# Reading a minibinder's interface with a DUF2267 protein

Target, a DUF2267 domain-containing protein from Cystobacterineae: MADTPTGGPMSRSEKRHQSHLGRSYAVFIKHLSEVGKLEPGVVECAAVSVINALLHRIQPEEAKDLEAQLPRKLLEFLPKEEGQKPARTYGRTRDDFLRVVAEDLGKDASEVETLVRAVFLGLREHISEGEAQDVESNLPPDLQDLWRRTQ

Starting minibinder, 66 residues: MSAKEKLKLAVEEFEKALAAFKKDPSPENEAAAEKALEEVQKYAQVANGLHIFVPFKRKEDYVLNQ

Predicted complex (target, then binder):
């Protein structure tokens, strides 16, 4: 039984509230906004685009594990590829990743690196450390730099 | 009122609704915070020149106001 020197233990009610709040989409977006220092509306668009692009770059089994730690409403907002549209090319490089996000947001690729890093920073703080390490190991080295060096 | 001014007000309302939800995490308060966030998204797209459409609405339902 470990005794940690923190600001005091949370009550059972506070623990349940924190667990519920951790699954809330609105809380998730606010967290990303605070960590990434971006307005909530901007970060919401960026998060949808960045997380969608990330899920296409990692192995399907890892994508399922990551999705299990995200708010359900976020997953509902991810774009679906319809059979009537040309298949999107996600590519394999860092520049391909930034291009995809830039296309989604209507911005230049040079503008979106900061947004990508902000979303990754917030996402890492939201998910478990084990899941963050698993995502990192699934990424090619040039993308690992965006994931690891967000501070 | 400009899109930037509408965005500022929408963010203030979102912050109030989110604080209420954090204090009392009921389904009603969660829905109110999410609805307020939708208003933020609407004006943020106009104020910031963002292209991405909100995925939970059809494209033809998006209205861009000046």
């Amino acid at each position: 039984m470990a005794d940690t020197p923190t600001g005091g233990p949370m009550s059972r009610s506070e623990k349940r509230h924190q667990s519920h709040l951790g699954r809330s989409y609105a809380v998730f977006i606010k967290h990303l906004s605070e960590v990434g220092k971006l307005e909530p509306g901007v970060v919401e668009c960026a998060a949808v685009s960045v997380i969608n692009a990330l899920l296409h770059r990692i192995q399907p089994e890892e994508a399922k594990d990551l999705e299990a730690q995200l708010p359900r409403k976020l997953l509902e907002f991810l774009p679906k590829e319809e059979g009537q549209k040309p298949a999107r090319t996600y590519g394999r490089t860092r520049d391909d990743f930034l291009r995809v996000v830039a296309e989604d947001l209507g911005k230049d690729a040079s503008e979106v690196e900061t947004l990508v890093r902000a979303v990754f920073l917030g996402l890492r703080e939201h998910i478990s450390e084990g899941e963050a390490q698993d995502v990192e190991s699934n990424l090619p080295p040039d993308l690992q730099d965006l994931w690891r060096r967000t501070q | 009122m400009s899109a930037k001014e509408k965005l500022k007000l929408a963010v203030e309302e979102f912050e109030k609704a989110l604080a209420a939800f954090k204090k009392d995490p009921s389904p009603e308060n969660e829905a109110a915070a999410e609805k307020a966030l939708e208003e933020v998204q609407k004006y943020a797209q106009v104020a910031n020149g963002l292209h991405i459409f909100v995925p939970f609405k059809r494209k033809e339902d998006y209205v861009l106001n000046q």

The site is mostly helical. The binder's first helix lies against target residues from His20 to Lys30, its second reaches Tyr25, Pro40 and Lys73, and the following loop meets Cys45, Phe77 and Leu105. All structures and outcomes here are computed, and none is an experimental observation.

## 1. F21K and L37F

The binder's Phe21, in helix 1, rests on target His20, Leu21, Ser24 and Val27. Its Leu37, in helix 2, meets target Tyr25, Ile29 and Glu44. Do F21K and L37F reduce affinity?

Prediction: Yes, greatly. No reliable pose emerges. A charge on a largely nonpolar patch or a crowded ring could be responsible. The start remains the running best.

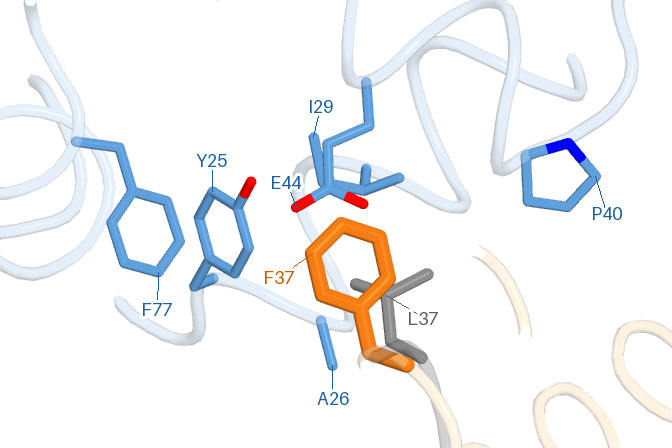
L37F on the earlier pose near target Tyr25 and Ile29, with the old side chain gray, the new one orange and target residues blue. These views use one predicted model apiece and draw its polar contacts as dashes; the text follows the consensus of the predictions, so the two can differ.

## 2. F21L and N48H

Binder Phe21 covers the patch around target Val27, while Asn48, in helix 2, touches target Val42. Do F21L and N48H hurt or help binding?

Prediction: They help, and both carry forward. Binder Leu21 only grazes its patch, but His48 keeps Val42 and hydrogen-bonds to target Glu39. Binder Glu30 also gains hydrogen bonds to target Ser24 and the Tyr25 backbone. These polar contacts may outweigh the lost packing.

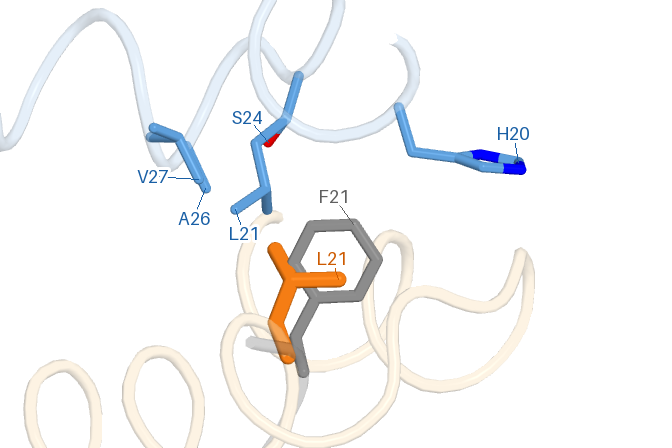
F21L beside target Leu21, Ser24 and Val27.

## 3. H48N and L64R

Binder His48 contacts target Glu39 and Val42, whereas Leu64, in helix 3, has no lasting partner on the target. Is a design with H48N and L64R likely to gain or lose affinity?

Prediction: Likely to lose a great deal. Asn48 keeps the Glu39 hydrogen bond but loses Val42. The ring's packing may matter, though Arg64 could act indirectly.

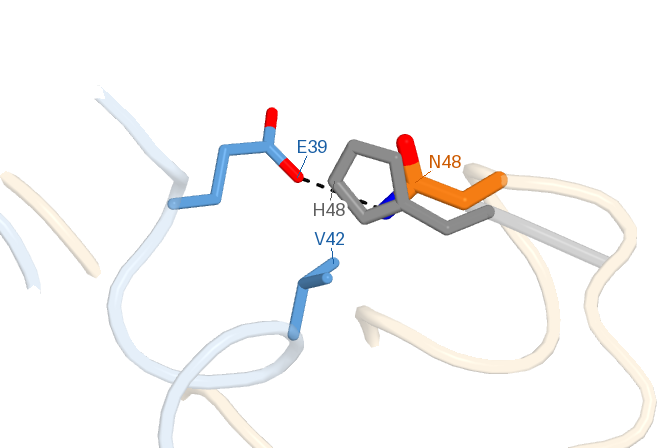
H48N beside target Glu39 and Val42.

## 4. L21F, A44G and F56R

Binder Leu21 skims its patch, Ala44 in helix 2 sits on target Gly41, and loop residue Phe56 makes no consistent contact. Could you say whether L21F, A44G and F56R are favourable for binding?

Prediction: Yes, favourable, and this becomes the running best. Phe21 regains its packing, Gly44 just brushes Gly41, and Arg56 forms a salt bridge with target Glu44 while leaning on Phe77. Both the restored ring and the charge pair plausibly contribute.

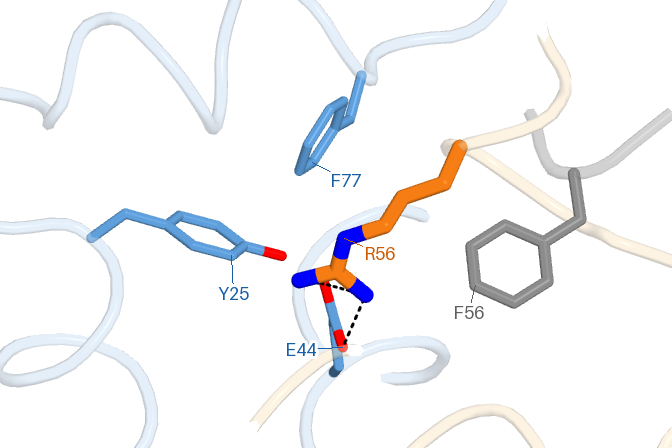
F56R near target Glu44 and Phe77, with the old binder laid onto the new pose.

## 5. L37K and R56W

Binder Leu37 lies against target Tyr25 and Ile29, and Arg56 against Glu44 and Phe77. Say we introduce L37K and R56W: gain, loss, or no real change in binding?

Prediction: A large loss. The binder cannot be placed with confidence. Lysine probably suits the nonpolar patch poorly, and tryptophan cannot form the salt bridge.

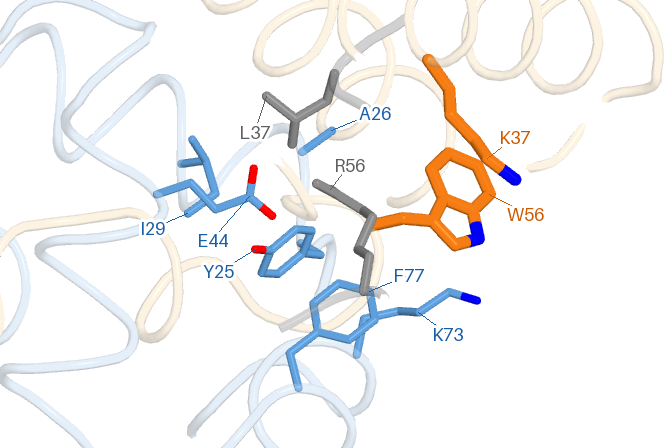
R56W and L37K on the earlier pose, near target Tyr25, Ile29 and Glu44.

## 6. F14W and E15K

In binder helix 1, Phe14 touches target Ala26 and Glu15 forms a salt bridge with target Lys30. Do F14W and E15K reduce affinity?

Prediction: Yes, sharply. Trp14 reaches target Ile29 and Lys30, while Lys15 hardly meets Lys30. Replacing an attractive pair with like charges is a likely cost, and the larger ring may add to it.

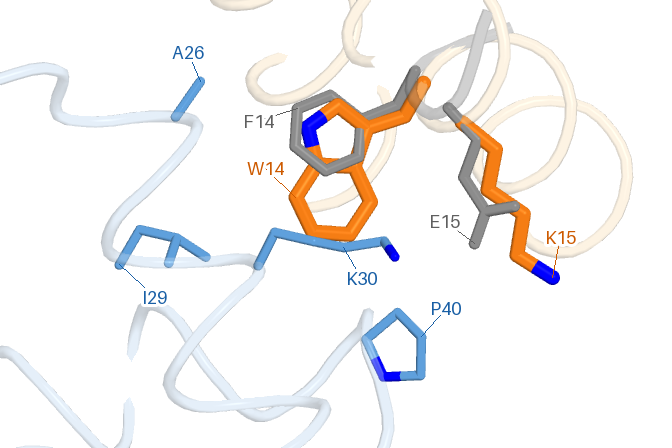
F14W and E15K beside target Ala26, Ile29 and Lys30.

## 7. F14I and E34R

Binder Phe14 rests on target Ala26, and Glu34, in helix 2, makes a salt bridge with target Lys73. Do F14I and E34R hurt or help binding?

Prediction: They hurt badly, leaving no dependable pose. Arginine would face another positive charge, so repulsion is plausible, but its effect cannot be separated from losing the ring.

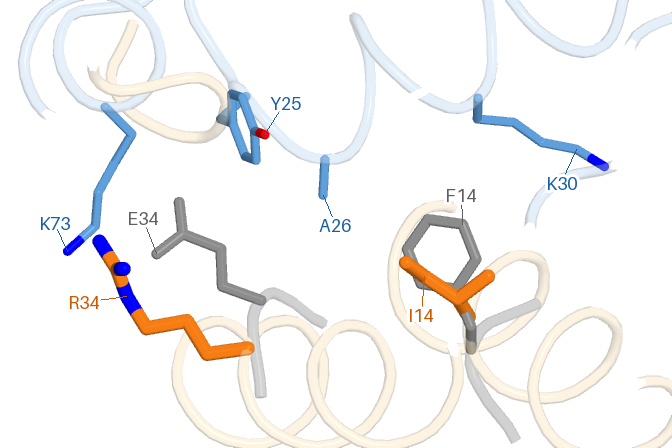
E34R and F14I on the earlier pose, near target Lys73 and Ala26.

## 8. A33Q and H48L

In binder helix 2, Ala33 grazes target Ala26, and His48 nestles against target Glu39, Gly41 and Val42. Are A33Q and H48L likely to raise or lower affinity?

Prediction: Likely to lower it greatly. The pose is too uncertain to read. Glutamine may lack room, and leucine offers nothing polar to Glu39.

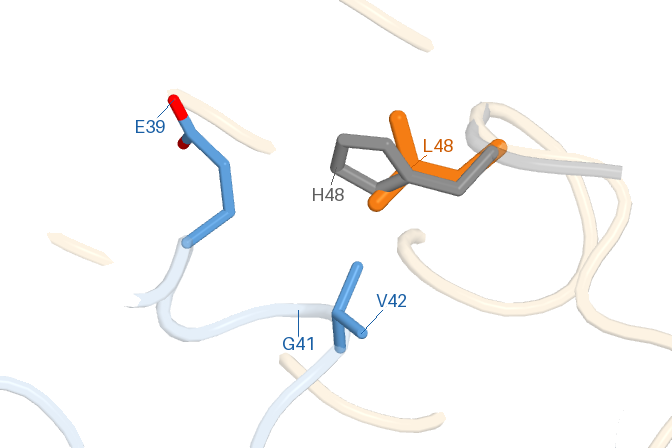
H48L on the earlier pose, near target Glu39, Gly41 and Val42.

## 9. L18D, P25V and R56M

Binder Leu18, in helix 1, covers target Ala26, Val27 and Lys30. Pro25, in the following loop, touches target His17, and Arg56 pairs with Glu44. Would you call L18D, P25V and R56M favourable for binding?

Prediction: No, strongly unfavourable. No convincing complex forms. Burying aspartate against nonpolar residues is probably costly, and methionine gives up the charge pair, but no single change can be blamed.

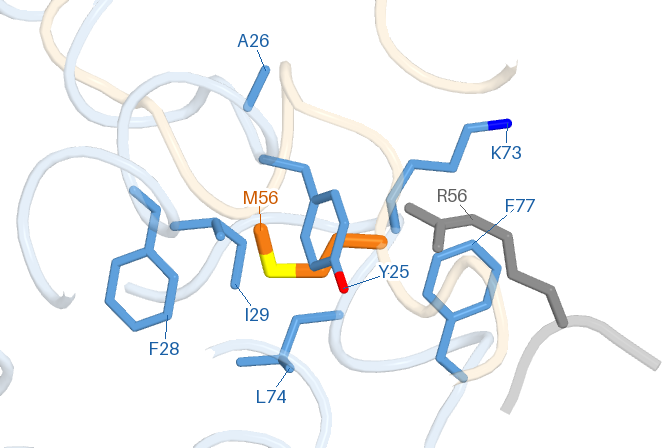
R56M on the earlier pose, near target Tyr25, Lys73 and Phe77.

## 10. R56F and D61I

Binder Arg56 contacts target Glu44 and Phe77, while Asp61, in helix 3, has no stable target contact. Suppose we make R56F and D61I: gain, loss, or no real change in binding?

Prediction: A large loss, with no trustworthy pose. The missing salt bridge may count, but earlier designs dock with Phe56, so Ile61 may also unsettle the binder itself.

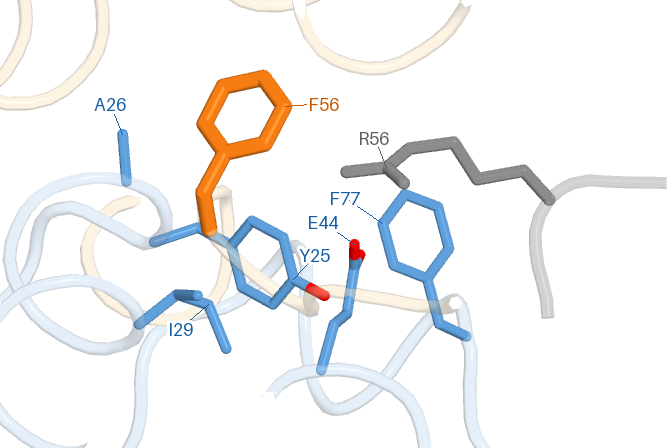
R56F on the earlier pose, near target Glu44 and Phe77.

## 11. F14T and A33L

Binder Phe14 presses on target Ala26, which Ala33 only brushes. Do F14T and A33L reduce affinity?

Prediction: Yes, they reduce it. In a different pose, Leu33 takes over Ala26, while Thr14 meets target Pro40 and hydrogen-bonds to the Gly41 backbone. These contacts apparently fall short of the arrangement they replace.

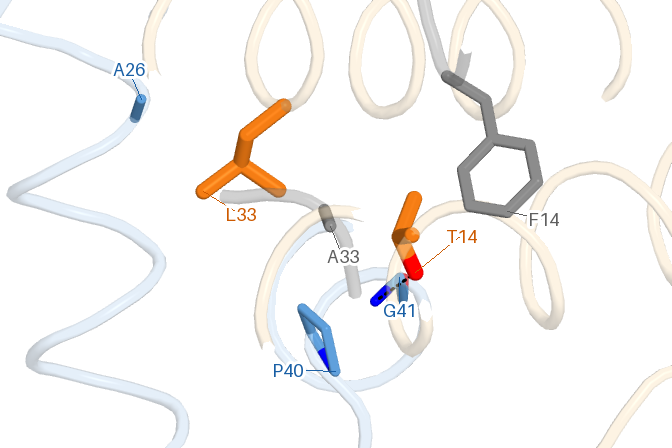
F14T and A33L near target Ala26, Pro40 and Gly41, with the old binder laid onto the new pose.

## 12. L7H and F14Q

In binder helix 1, Leu7 sits on target Gly41 and Phe14 on Ala26. Do L7H and F14Q hurt or help binding?

Prediction: They hurt severely. His7 and Gln14 scarcely reach the target, the pose shifts, and binder Gln45 and His51 lose their packing on target Cys45 and Gly106. The more polar side chains seem to seat the helix poorly.

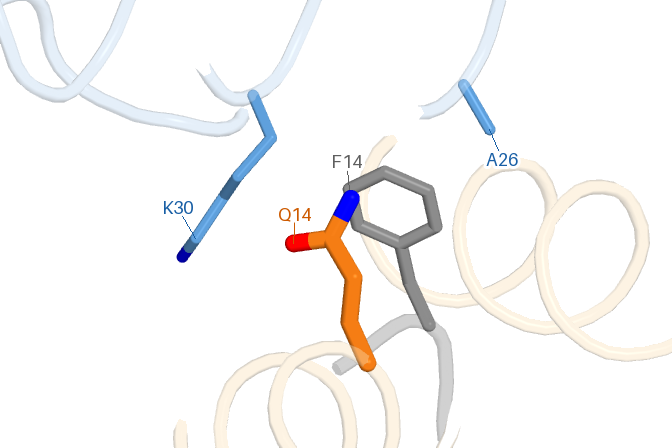
F14Q beside target Ala26 and Lys30.

## 13. P25V and F53Y

In the binder's loops, Pro25 touches target His17 and Phe53 touches target Val48. Is a design with P25V and F53Y likely to gain or lose affinity?

Prediction: Likely to gain, so it replaces design 4 as the running best. Val25 spans target His17, His20 and Leu21, while Tyr53 holds no steady contact. Valine's broader packing is the likelier explanation, although neither change is tested alone.

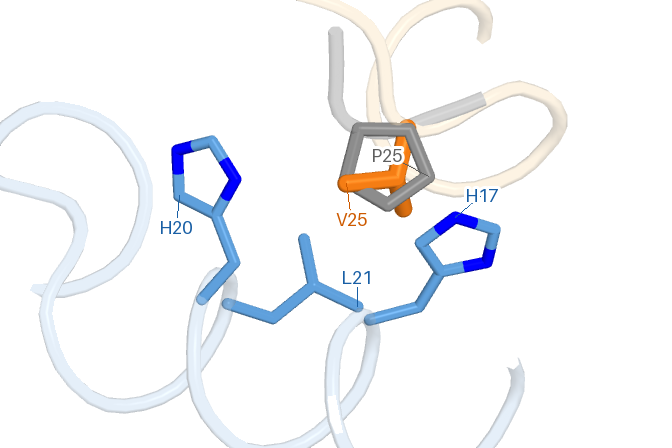
P25V beside target His17, His20 and Leu21.

## 14. F21I and E30R

Binder Phe21 now covers target Leu21, Ser24 and Val27, and Glu30, in helix 2, hydrogen-bonds to target His20. Could you say whether F21I and E30R are favourable for binding?

Prediction: No, highly unfavourable. Ile21 retains only Val27, and Arg30 lies on Ser24 without the His20 bond. Thinner packing and the lost hydrogen bond may both contribute.

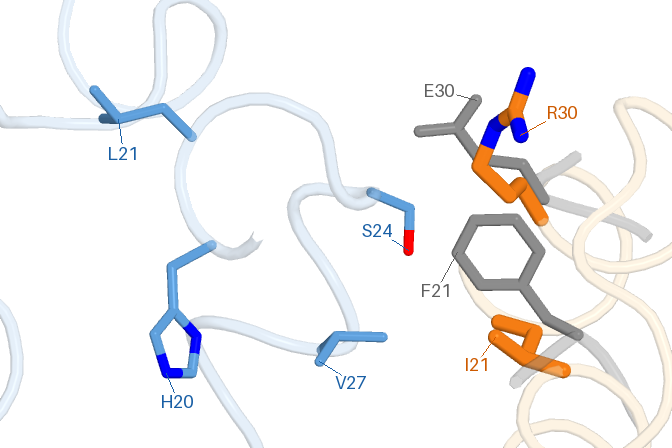
F21I and E30R beside target His20, Ser24 and Val27.

## 15. V25N and L37W

Binder Val25 contacts target His17, His20 and Leu21, while Leu37 fits against target Tyr25, Ala26 and Ile29. Say we build in V25N and L37W: gain, loss, or no real change in binding?

Prediction: A large loss. Trp37 extends to target Pro40 and Val43 and hydrogen-bonds to Glu44, but Asn25 keeps only Leu21, and binder Glu30 lets go of His20. The added bulk seems not to repay the loosening around His20, and may contribute to it.

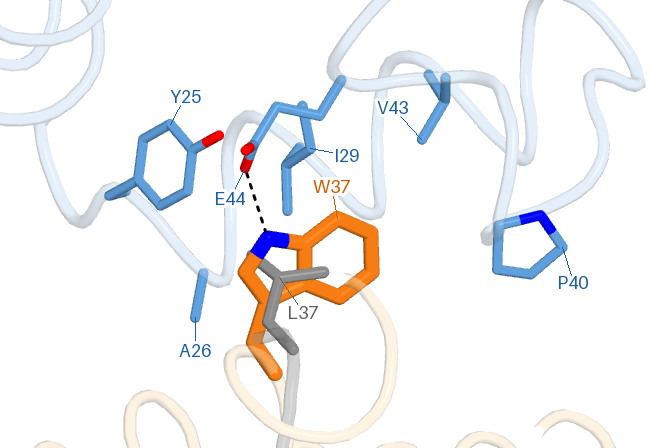
L37W among target Tyr25, Ile29, Pro40, Val43 and Glu44.

## 16. F21L and R56F

Binder Phe21 rests on target Leu21, Ser24 and Val27, while Arg56 now only skims target Phe77. Do F21L and R56F reduce affinity?

Prediction: Yes, they reduce it. Phe56 settles against target Val48, Phe77, Leu78 and Pro79, but the new leucine touches only target Leu21, and binder Phe14 and Lys22 lose contacts. Weaker packing along helix 1 may outweigh the loop's gains.

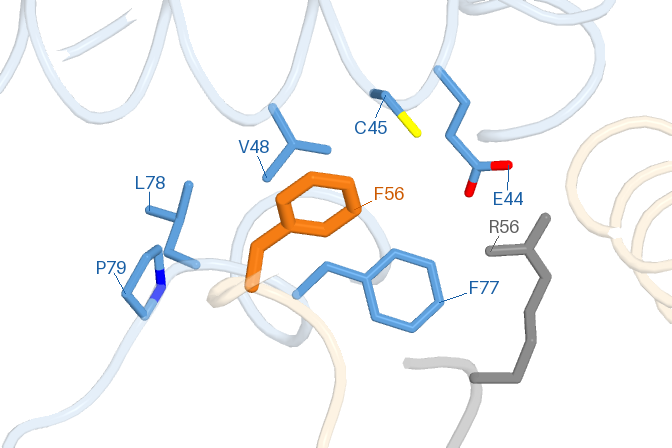
R56F near target Val48, Phe77, Leu78 and Pro79, with the old binder laid onto the new pose.

## 17. L50K and I52M

Binder loop residue Leu50 lies on target Cys45 and Leu105. Nearby Ile52 touches Cys45 and shares a backbone hydrogen bond with target Asp104. Do L50K and I52M hurt or help binding?

Prediction: They hurt. Met52 covers Cys45 and Leu105, and binder Tyr53 takes up a backbone bond with Asp104. However, Lys50 finds no lasting partner, and binder His51 loses target Glu103 and Gly106. The loop probably misses its nonpolar anchor.

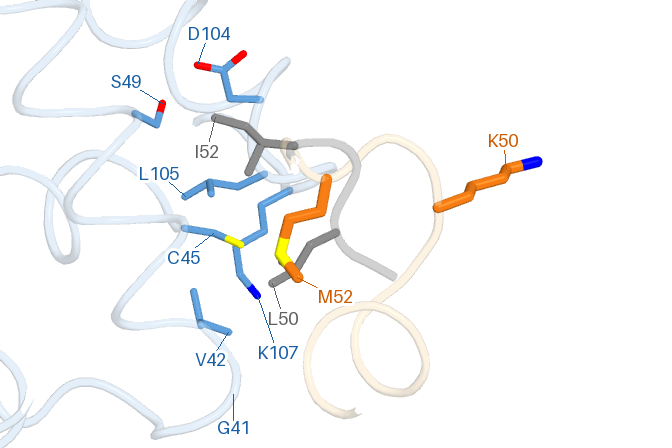
I52M and L50K near target Cys45, Asp104 and Leu105.

## What this target wants

Design 13 is the best overall, predicted to be far better than the start. It carries P25V, A44G, N48H, F53Y and F56R, and its interface is modelled with confidence.

Final sequence: MSAKEKLKLAVEEFEKALAAFKKDVSPENEAAAEKALEEVQKYGQVAHGLHIYVPRKRKEDYVLNQ

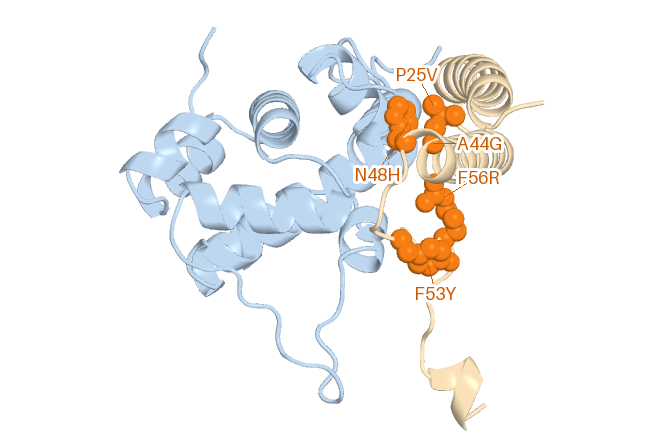
The final complex, with the target pale blue, the binder pale orange and side chains that differ from the start as orange spheres.

The predictions favor a nonpolar binder face of Phe14, Leu18, Phe21 and Leu37 over the target surface from Leu21 to Lys30, extended by Val25 toward target His17 and His20. Around it, they favor acidic side chains: binder Glu15, Glu34 and Glu30 opposite target Lys30, Lys73 and His20, respectively.

Farther along, they favor histidine at binder position 48, against target Glu39 and Val42, and nonpolar Leu50, Ile52 and Val54 around target Cys45, with the loop's backbone bonded to Asp104. Designs replacing binder Arg56 all fare worse, although its salt bridge is absent from the final model.

Because every design combines changes, these preferences are inferences. The predictions argue against reversing the acidic charges, putting polar or charged groups on the nonpolar face, and trading its close fit for extra contacts elsewhere.